Mutating an antibody Fv against a Vibrio DUF2249 protein

The target is a DUF2249 domain-containing protein from Vibrio: MVNVTYLDVSELEPPQPMREICNTLATMSKGTVLHVFHRREPVPLYDMLREKYAFQHQQLQESCHHIYIWHLGDVKCEHYVRTALHANDRT

The starting binder is an antibody Fv: VH: QVQLVQSGAEVKKPGSSVKVSCKASGGNFSDSLIGWVRQAPGQGLEWMGVILPILGLTDYPQRFQGRVTITADESTATAYMELRSLRSDDTAVYYCARISEKASDIGGLDYWGQGTLVTVSS VL: DIQMTQSPSSLSASVGDRVTITCRASDMVSDYLNWYQHKPGEAPKLLIYSATSLETGVPSRFSGSGSGTDFTLTINNLQPEDFATYYCQQIRNSPFSFGGGTKVEIK

The two are predicted to dock like this:
Amino acid sequence: MVNVTYLDVSELEPPQPMREICNTLATMSKGTVLHVFHRREPVPLYDMLREKYAFQHQQLQESCHHIYIWHLGDVKCEHYVRTALHANDRT
Amino acid sequence: QVQLVQSGAEVKKPGSSVKVSCKASGGNFSDSLIGWVRQAPGQGLEWMGVILPILGLTDYPQRFQGRVTITADESTATAYMELRSLRSDDTAVYYCARISEKASDIGGLDYWGQGTLVTVSS
Amino acid sequence: DIQMTQSPSSLSASVGDRVTITCRASDMVSDYLNWYQHKPGEAPKLLIYSATSLETGVPSRFSGSGSGTDFTLTINNLQPEDFATYYCQQIRNSPFSFGGGTKVEIK
């Protein structure tokens, strides 16, 4: 079973979006997907995360970015995210 | 009121190692990026690597991979940079820096330690 | 690795002048670009973040412009305290490299 944690940082200024994401990840167990709402893509964060986490980005509108983050190698979470991305595309 | 206080100057011989400390006060240490930057005499600033203490994540430039280790102790709010197999061209001032938690900040590193001179001589 | 090329490497100017320092990235860095001031005997000081945003407490005579690969730091109405070396830094991709620096000397 996949749990989803939702985090809206779209109104925060740097470095607060990165800080909130990282604090949430610090307590996130395997089997959980962090679903982030952000007004921009957090590109600088990706290089730091790459060794331990997988992530996927989807832009739905200008200034409407969704970022999904889960533990690297968690195939159930990866499948959930792939399905979620297809659902968003149909809108 | 974030402060970063570094350990004192060191004189080292080639082939040895140095470990510079960087103690933070004020603000949240664990969820801040702590970077290390050096400046050799007559040279510009050079990026050495970074740690994010709360996740235990580090990243180093390839030229320092294998020689540098950056660590952090959350309980004492102290970061450390160890450089091994020292050469004379490692003589430099070494700085730590972090992202401020004060409002207005910023994708940059806005609080810097005072610098630590490391001299490597035969 | 992304290389940051600053120019000029040094310049001399008079109090009151407008000076322009440029920084060029070897690959796209978007707006992930910072500017620092570094004076002898002091730690570096952040001036500009996100290419154009002025750090709190920095005089408004400093401004940053550009995005993508070409960036400019402008100092209007140069003051004696602006004698320093200036560095750009990209934080788009690790290693978060600095430019080679621009030394500004006051005539």

Binder residues are marked VH or VL and numbered sequentially along each chain; unmarked residues are the target's. The site is largely helical. VH CDR-H2 lies against C22, L25, A26, M48 and L49, VH D31 pairs with R19, and VL meets the stretch from R40 to D47.

All structures and binding effects here are computed, not measured. Each candidate is built on and compared with the reference, the best design so far.

Q: What does VH S32D/L52R/G107A do to the starting design?

A: The modelled interface deteriorates sharply, and no reliable pose emerges. VH L52 rests on C22 in the reference, while VH S32 only grazes R19 and VH G107 has no lasting contact. Arginine plausibly suits the nonpolar C22 surface poorly, though its effect is not isolated.

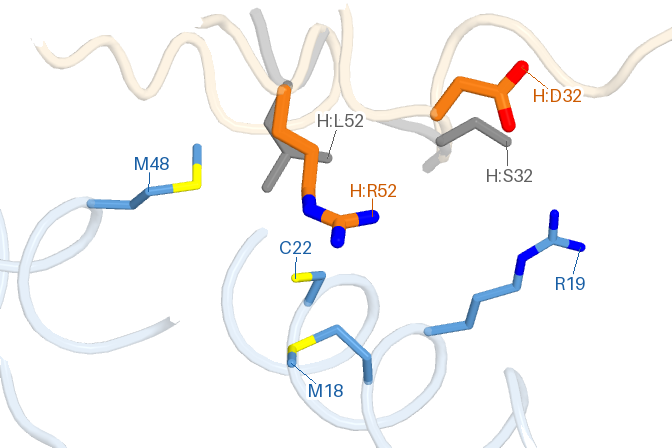
VH L52R/S32D near M18, R19, C22 and M48, with old side chains gray, new ones orange and target residues blue. Throughout, dashed lines are the polar contacts of just the one model drawn; the description keeps to bonds found in a majority of the models.

Q: How does VH I54L/L57A/E101I fare?

A: The modelled interface deteriorates. VH L54 keeps N23 and A26 and adds C22, and VH I101 trades R19 for P15 and M18. But VH A57 hardly reaches M48, L49 and K52, which leucine covers, a likely cost. Hydrogen bonds from VH L55 to K52 and VL Y32 to E41 also disappear.

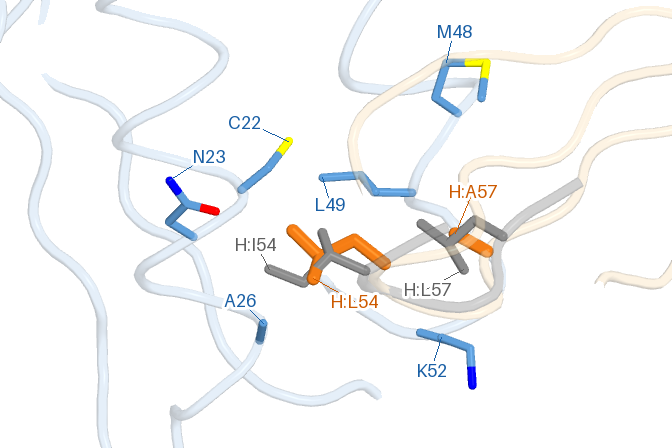
VH I54L/L57A with C22, N23, A26, M48, L49 and K52.

Q: What about VH L55K alone?

A: It causes a large deterioration of the modelled interface. VH L55 nestles against C22, L25 and A26, its backbone hydrogen-bonded to K52; with lysine, the binder cannot be placed confidently. This hydrophobic patch probably cannot accommodate a charge.

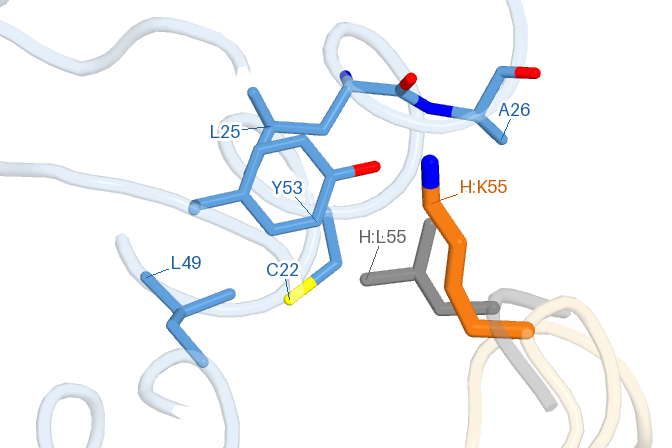
VH L55K, overlaid on the reference pose, beside C22, L25 and A26.

Q: What follows from VH L52R/I106V with VL Y32K?

A: The modelled interface deteriorates severely, leaving the pose uncertain. Arginine again replaces the leucine on C22, and VL loses the tyrosine that covers V43 and P44 and hydrogen-bonds to the E41 backbone. Either could be responsible; VH I106 has no stable contact to lose.

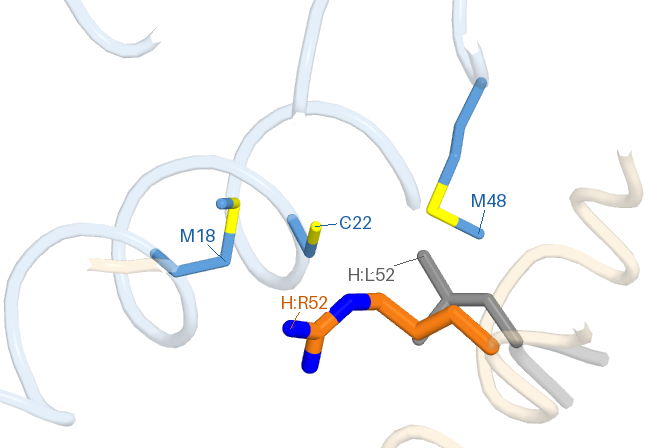
VH L52R beside M18, C22 and M48.

Q: How does VH I99V/S104D with VL I91M compare?

A: The modelled interface improves greatly, and this candidate becomes the reference. Where serine makes no persistent contact, VH D104 forms a salt bridge with R39 and leans on R40. VH V99 stays off the target, and VL M91, like isoleucine, just brushes P44. An acid facing these arginines is the likeliest explanation, although the mutations arrive together.

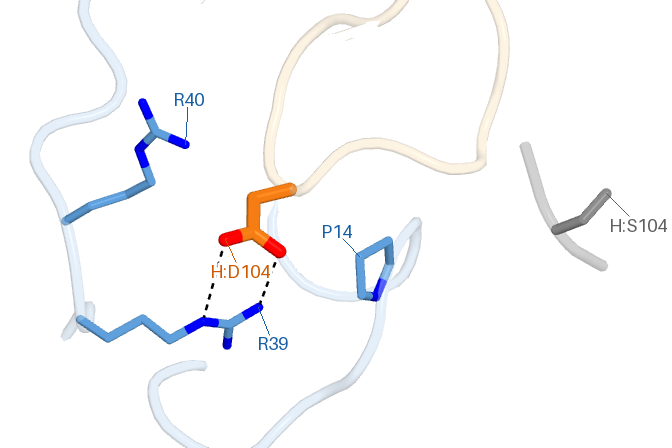
VH S104D near P14, R39 and R40, with the old binder overlaid on the new pose.

Q: What does VH L55V do by itself?

A: The modelled interface deteriorates. Valine keeps C22, A26 and the backbone bond to K52, but exchanges L25 for Y53. The shorter side chain may fill this patch less well in this setting.

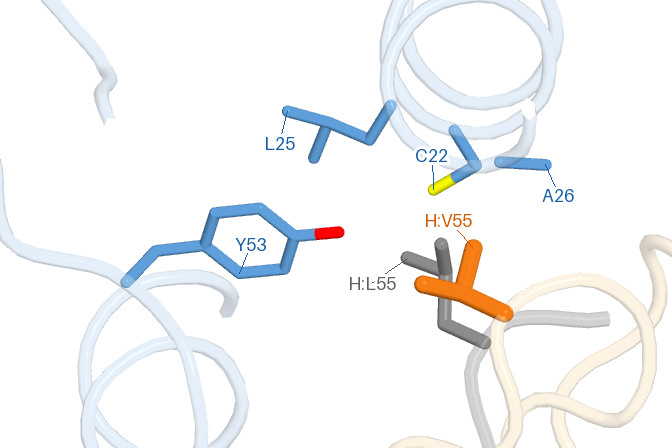
VH L55V among C22, L25, A26 and Y53.

Q: And VH N28S/D104S with VL M91I?

A: The result is a poorer modelled interface. VH S104 gives up the R39 salt bridge, and VH S28 only skims R19, which asparagine lies against. VL 91 remains marginal at P44. This fits a useful role for the aspartate, but the loss at R19 may also matter.

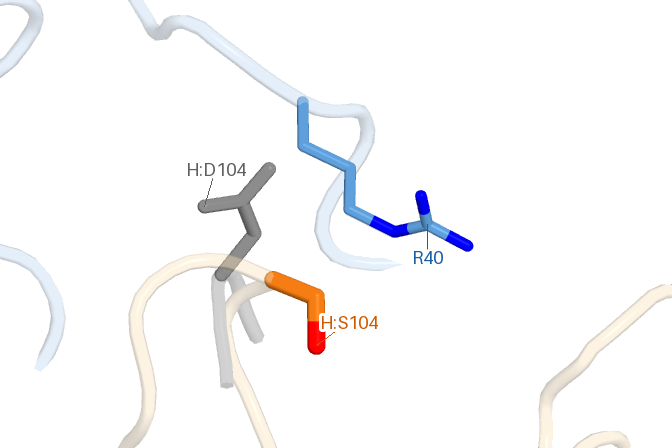
VH D104S beside R40, with the old binder overlaid on the new pose.

Q: What happens with VH K102Y/I106L and VL N93R?

A: The modelled interface deteriorates markedly. VH L106 touches M18 and P44 as isoleucine now does. VH Y102 loses a faint contact with P14, VL R93 stays peripheral near D47, and VH D104 comes off R40. These small shifts do not explain so large a decline.

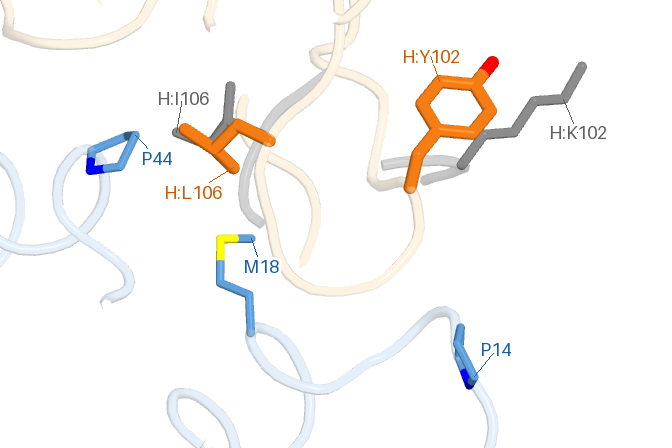
VH I106L/K102Y with P14, M18 and P44.

Q: How does VH L55Q/D105S with VL N93R turn out?

A: A steep deterioration of the modelled interface follows. VH Q55 retains only C22, losing L25, A26 and the K52 bond, while VH S105 leaves P42. A polar side chain on the hydrophobic patch is one suspect. VL N93R, shared with the previous candidate, is another, despite scarcely meeting D47.

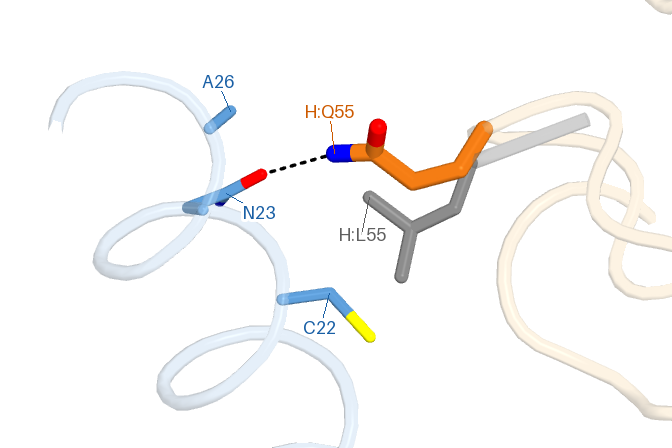
VH L55Q near C22, N23 and A26, with the old binder overlaid on the new pose.

Q: What is the effect of VH L52Y?

A: The modelled interface deteriorates. Tyrosine sits on C22 just as leucine does, and VH D105 gains P44, so the contacts offer no clear cause. A compact aliphatic side chain may simply fit better.

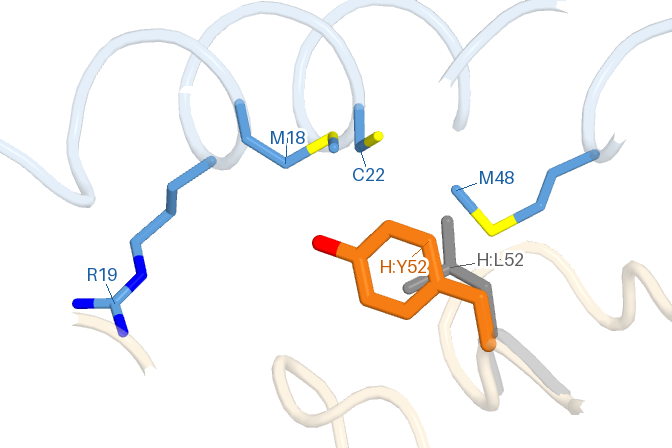
VH L52Y beside M18, R19, C22 and M48.

Q: What comes of VH L33Y/L52F/I54M?

A: The modelled interface deteriorates heavily, with no dependable pose. In the reference, VH L33 meets M48, VH L52 meets C22, and VH I54 meets N23 and A26. Aromatic rings may crowd this surface, though no single mutation can be blamed.

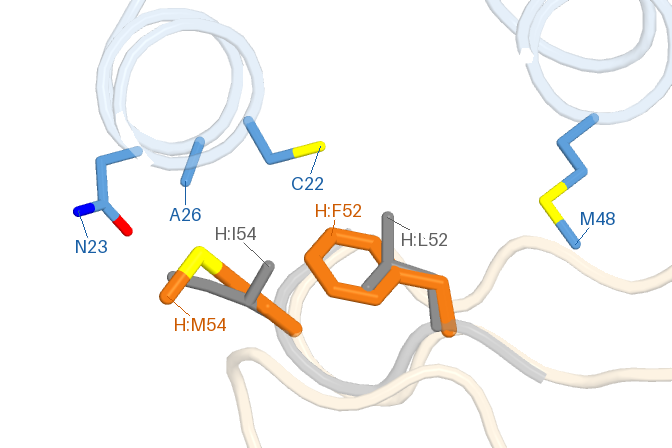
VH I54M/L52F with C22, N23, A26 and M48.

Q: What is the effect of VH D105Y?

A: The modelled interface improves, making this the reference. Aspartate rests only on P42, whereas tyrosine spreads across H38, R40, E41, P42 and L45, hydrogen-bonding to H38 and the R40 backbone. This lone mutation earns the credit, probably because a ring with a hydroxyl suits a partly nonpolar, partly polar surface.

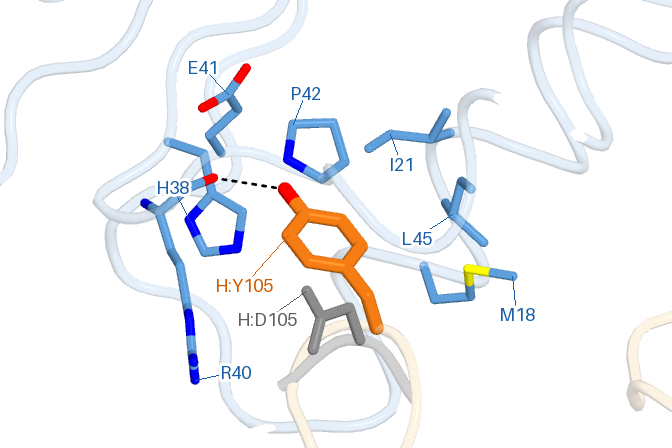
VH D105Y among H38, R40, E41, P42 and L45.

Q: How does VH L33V/L55W/L57Y fare?

A: The modelled interface deteriorates drastically, and the binder has no trustworthy placement. The replaced leucines cover M18 and M48 (VH 33), C22, L25 and A26 (VH 55), and much of M48 to Y53 (VH 57). The rings may be too bulky, and valine may be too short.

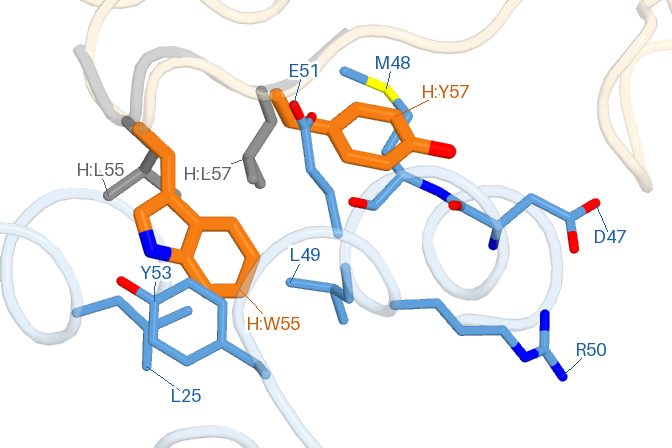
VH L55W/L57Y, overlaid on the reference pose, near L25, M48, L49 and Y53.

Q: What about VH D104S with VL S94R/F96W?

A: Here the modelled interface deteriorates strongly. VL W96 gains packing on P44 and a hydrogen bond to D47, and VL R94 keeps serine's D47 contacts but brings positive charge near R50. VH D104, only loosely engaged in this reference, gives way to a serine on M18, and VH Y105 loses its H38 bond. Repulsion from R50 may contribute.

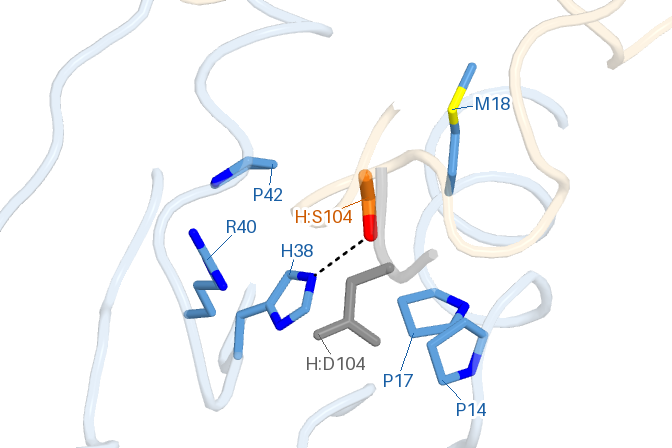
VH D104S near P14, M18, H38 and R40.

Q: What does VH L57I/D59E with VL D31G do?

A: It leaves the modelled interface far poorer. VL G31 loses the salt bridge to R40, although VH D104 picks one up. VH I57 no longer reaches Y53, VH E59 stays marginal, and VH Y105 loses its bond to the R40 backbone. Several losses may be adding up.

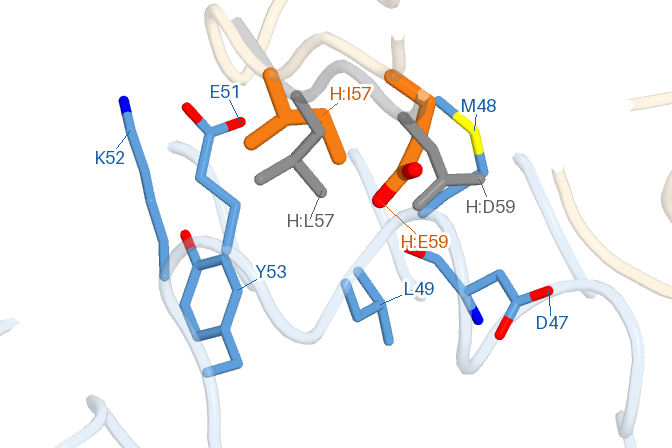
VH L57I/D59E with D47, M48, L49, K52 and Y53.

Q: How does VH L55V/E101Y with VL T52S compare?

A: The modelled interface improves, and all these mutations are kept. VH Y101 gives up glutamate's salt bridge with R19 but lies across P15, M18 and R19. VH V55 swaps C22 for Y53, retaining L25, A26 and the K52 bond, and VL 52 remains off the target. Since VH L55V alone is unfavorable on an earlier reference, the broad tyrosine ring is the likelier benefit, though it is never tested alone.

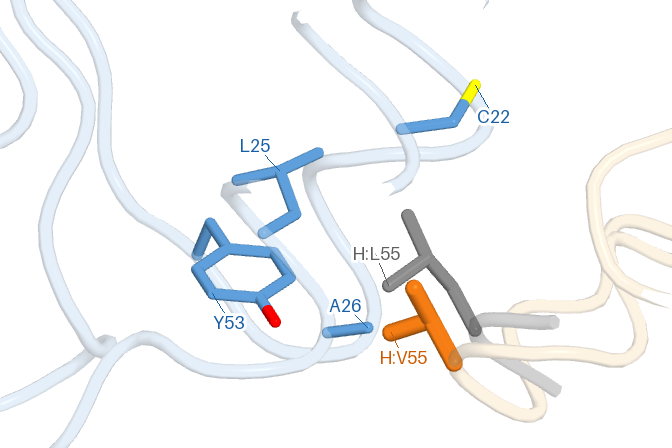
VH L55V beside C22, L25, A26 and Y53.

This candidate is the best overall, carrying VH L55V/I99V/E101Y/S104D/D105Y and VL T52S/I91M. Its interface is confidently predicted and, as modelled, much improved over the start.

Its sequence is: VH: QVQLVQSGAEVKKPGSSVKVSCKASGGNFSDSLIGWVRQAPGQGLEWMGVILPIVGLTDYPQRFQGRVTITADESTATAYMELRSLRSDDTAVYYCARVSYKADYIGGLDYWGQGTLVTVSS VL: DIQMTQSPSSLSASVGDRVTITCRASDMVSDYLNWYQHKPGEAPKLLIYSASSLETGVPSRFSGSGSGTDFTLTINNLQPEDFATYYCQQMRNSPFSFGGGTKVEIK

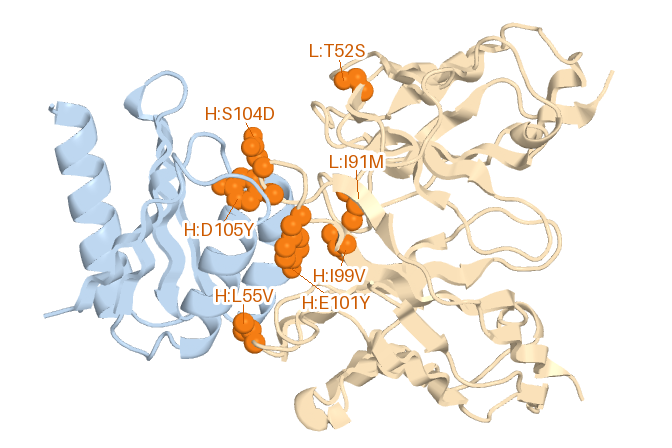
The final complex, with the target pale blue, the binder pale orange and side chains that differ from the start as orange spheres.

The predictions favor aliphatic side chains of moderate size on the helical surface around C22, L25, A26 and M48: leucine at VH 33, 52 and 57, isoleucine at VH 54, and leucine or, depending on context, valine at VH 55. In CDR-H3 they favor tyrosine at VH 105, against H38 to L45, and less certainly at VH 101, over P15, M18 and R19. Acids at VH 104 and VL 31 complement R39 and R40, while VL Y32 covers R40 and P44 and VL S94 holds D47 through its backbone.

They disfavor charged or polar replacements and aromatic bulk in the hydrophobic part of CDR-H2. With less certainty, because those mutations come in groups, they also disfavor shortening VH 57, removing the acids near R39 and R40, and adding positive charge at VL 32, 93 or 94.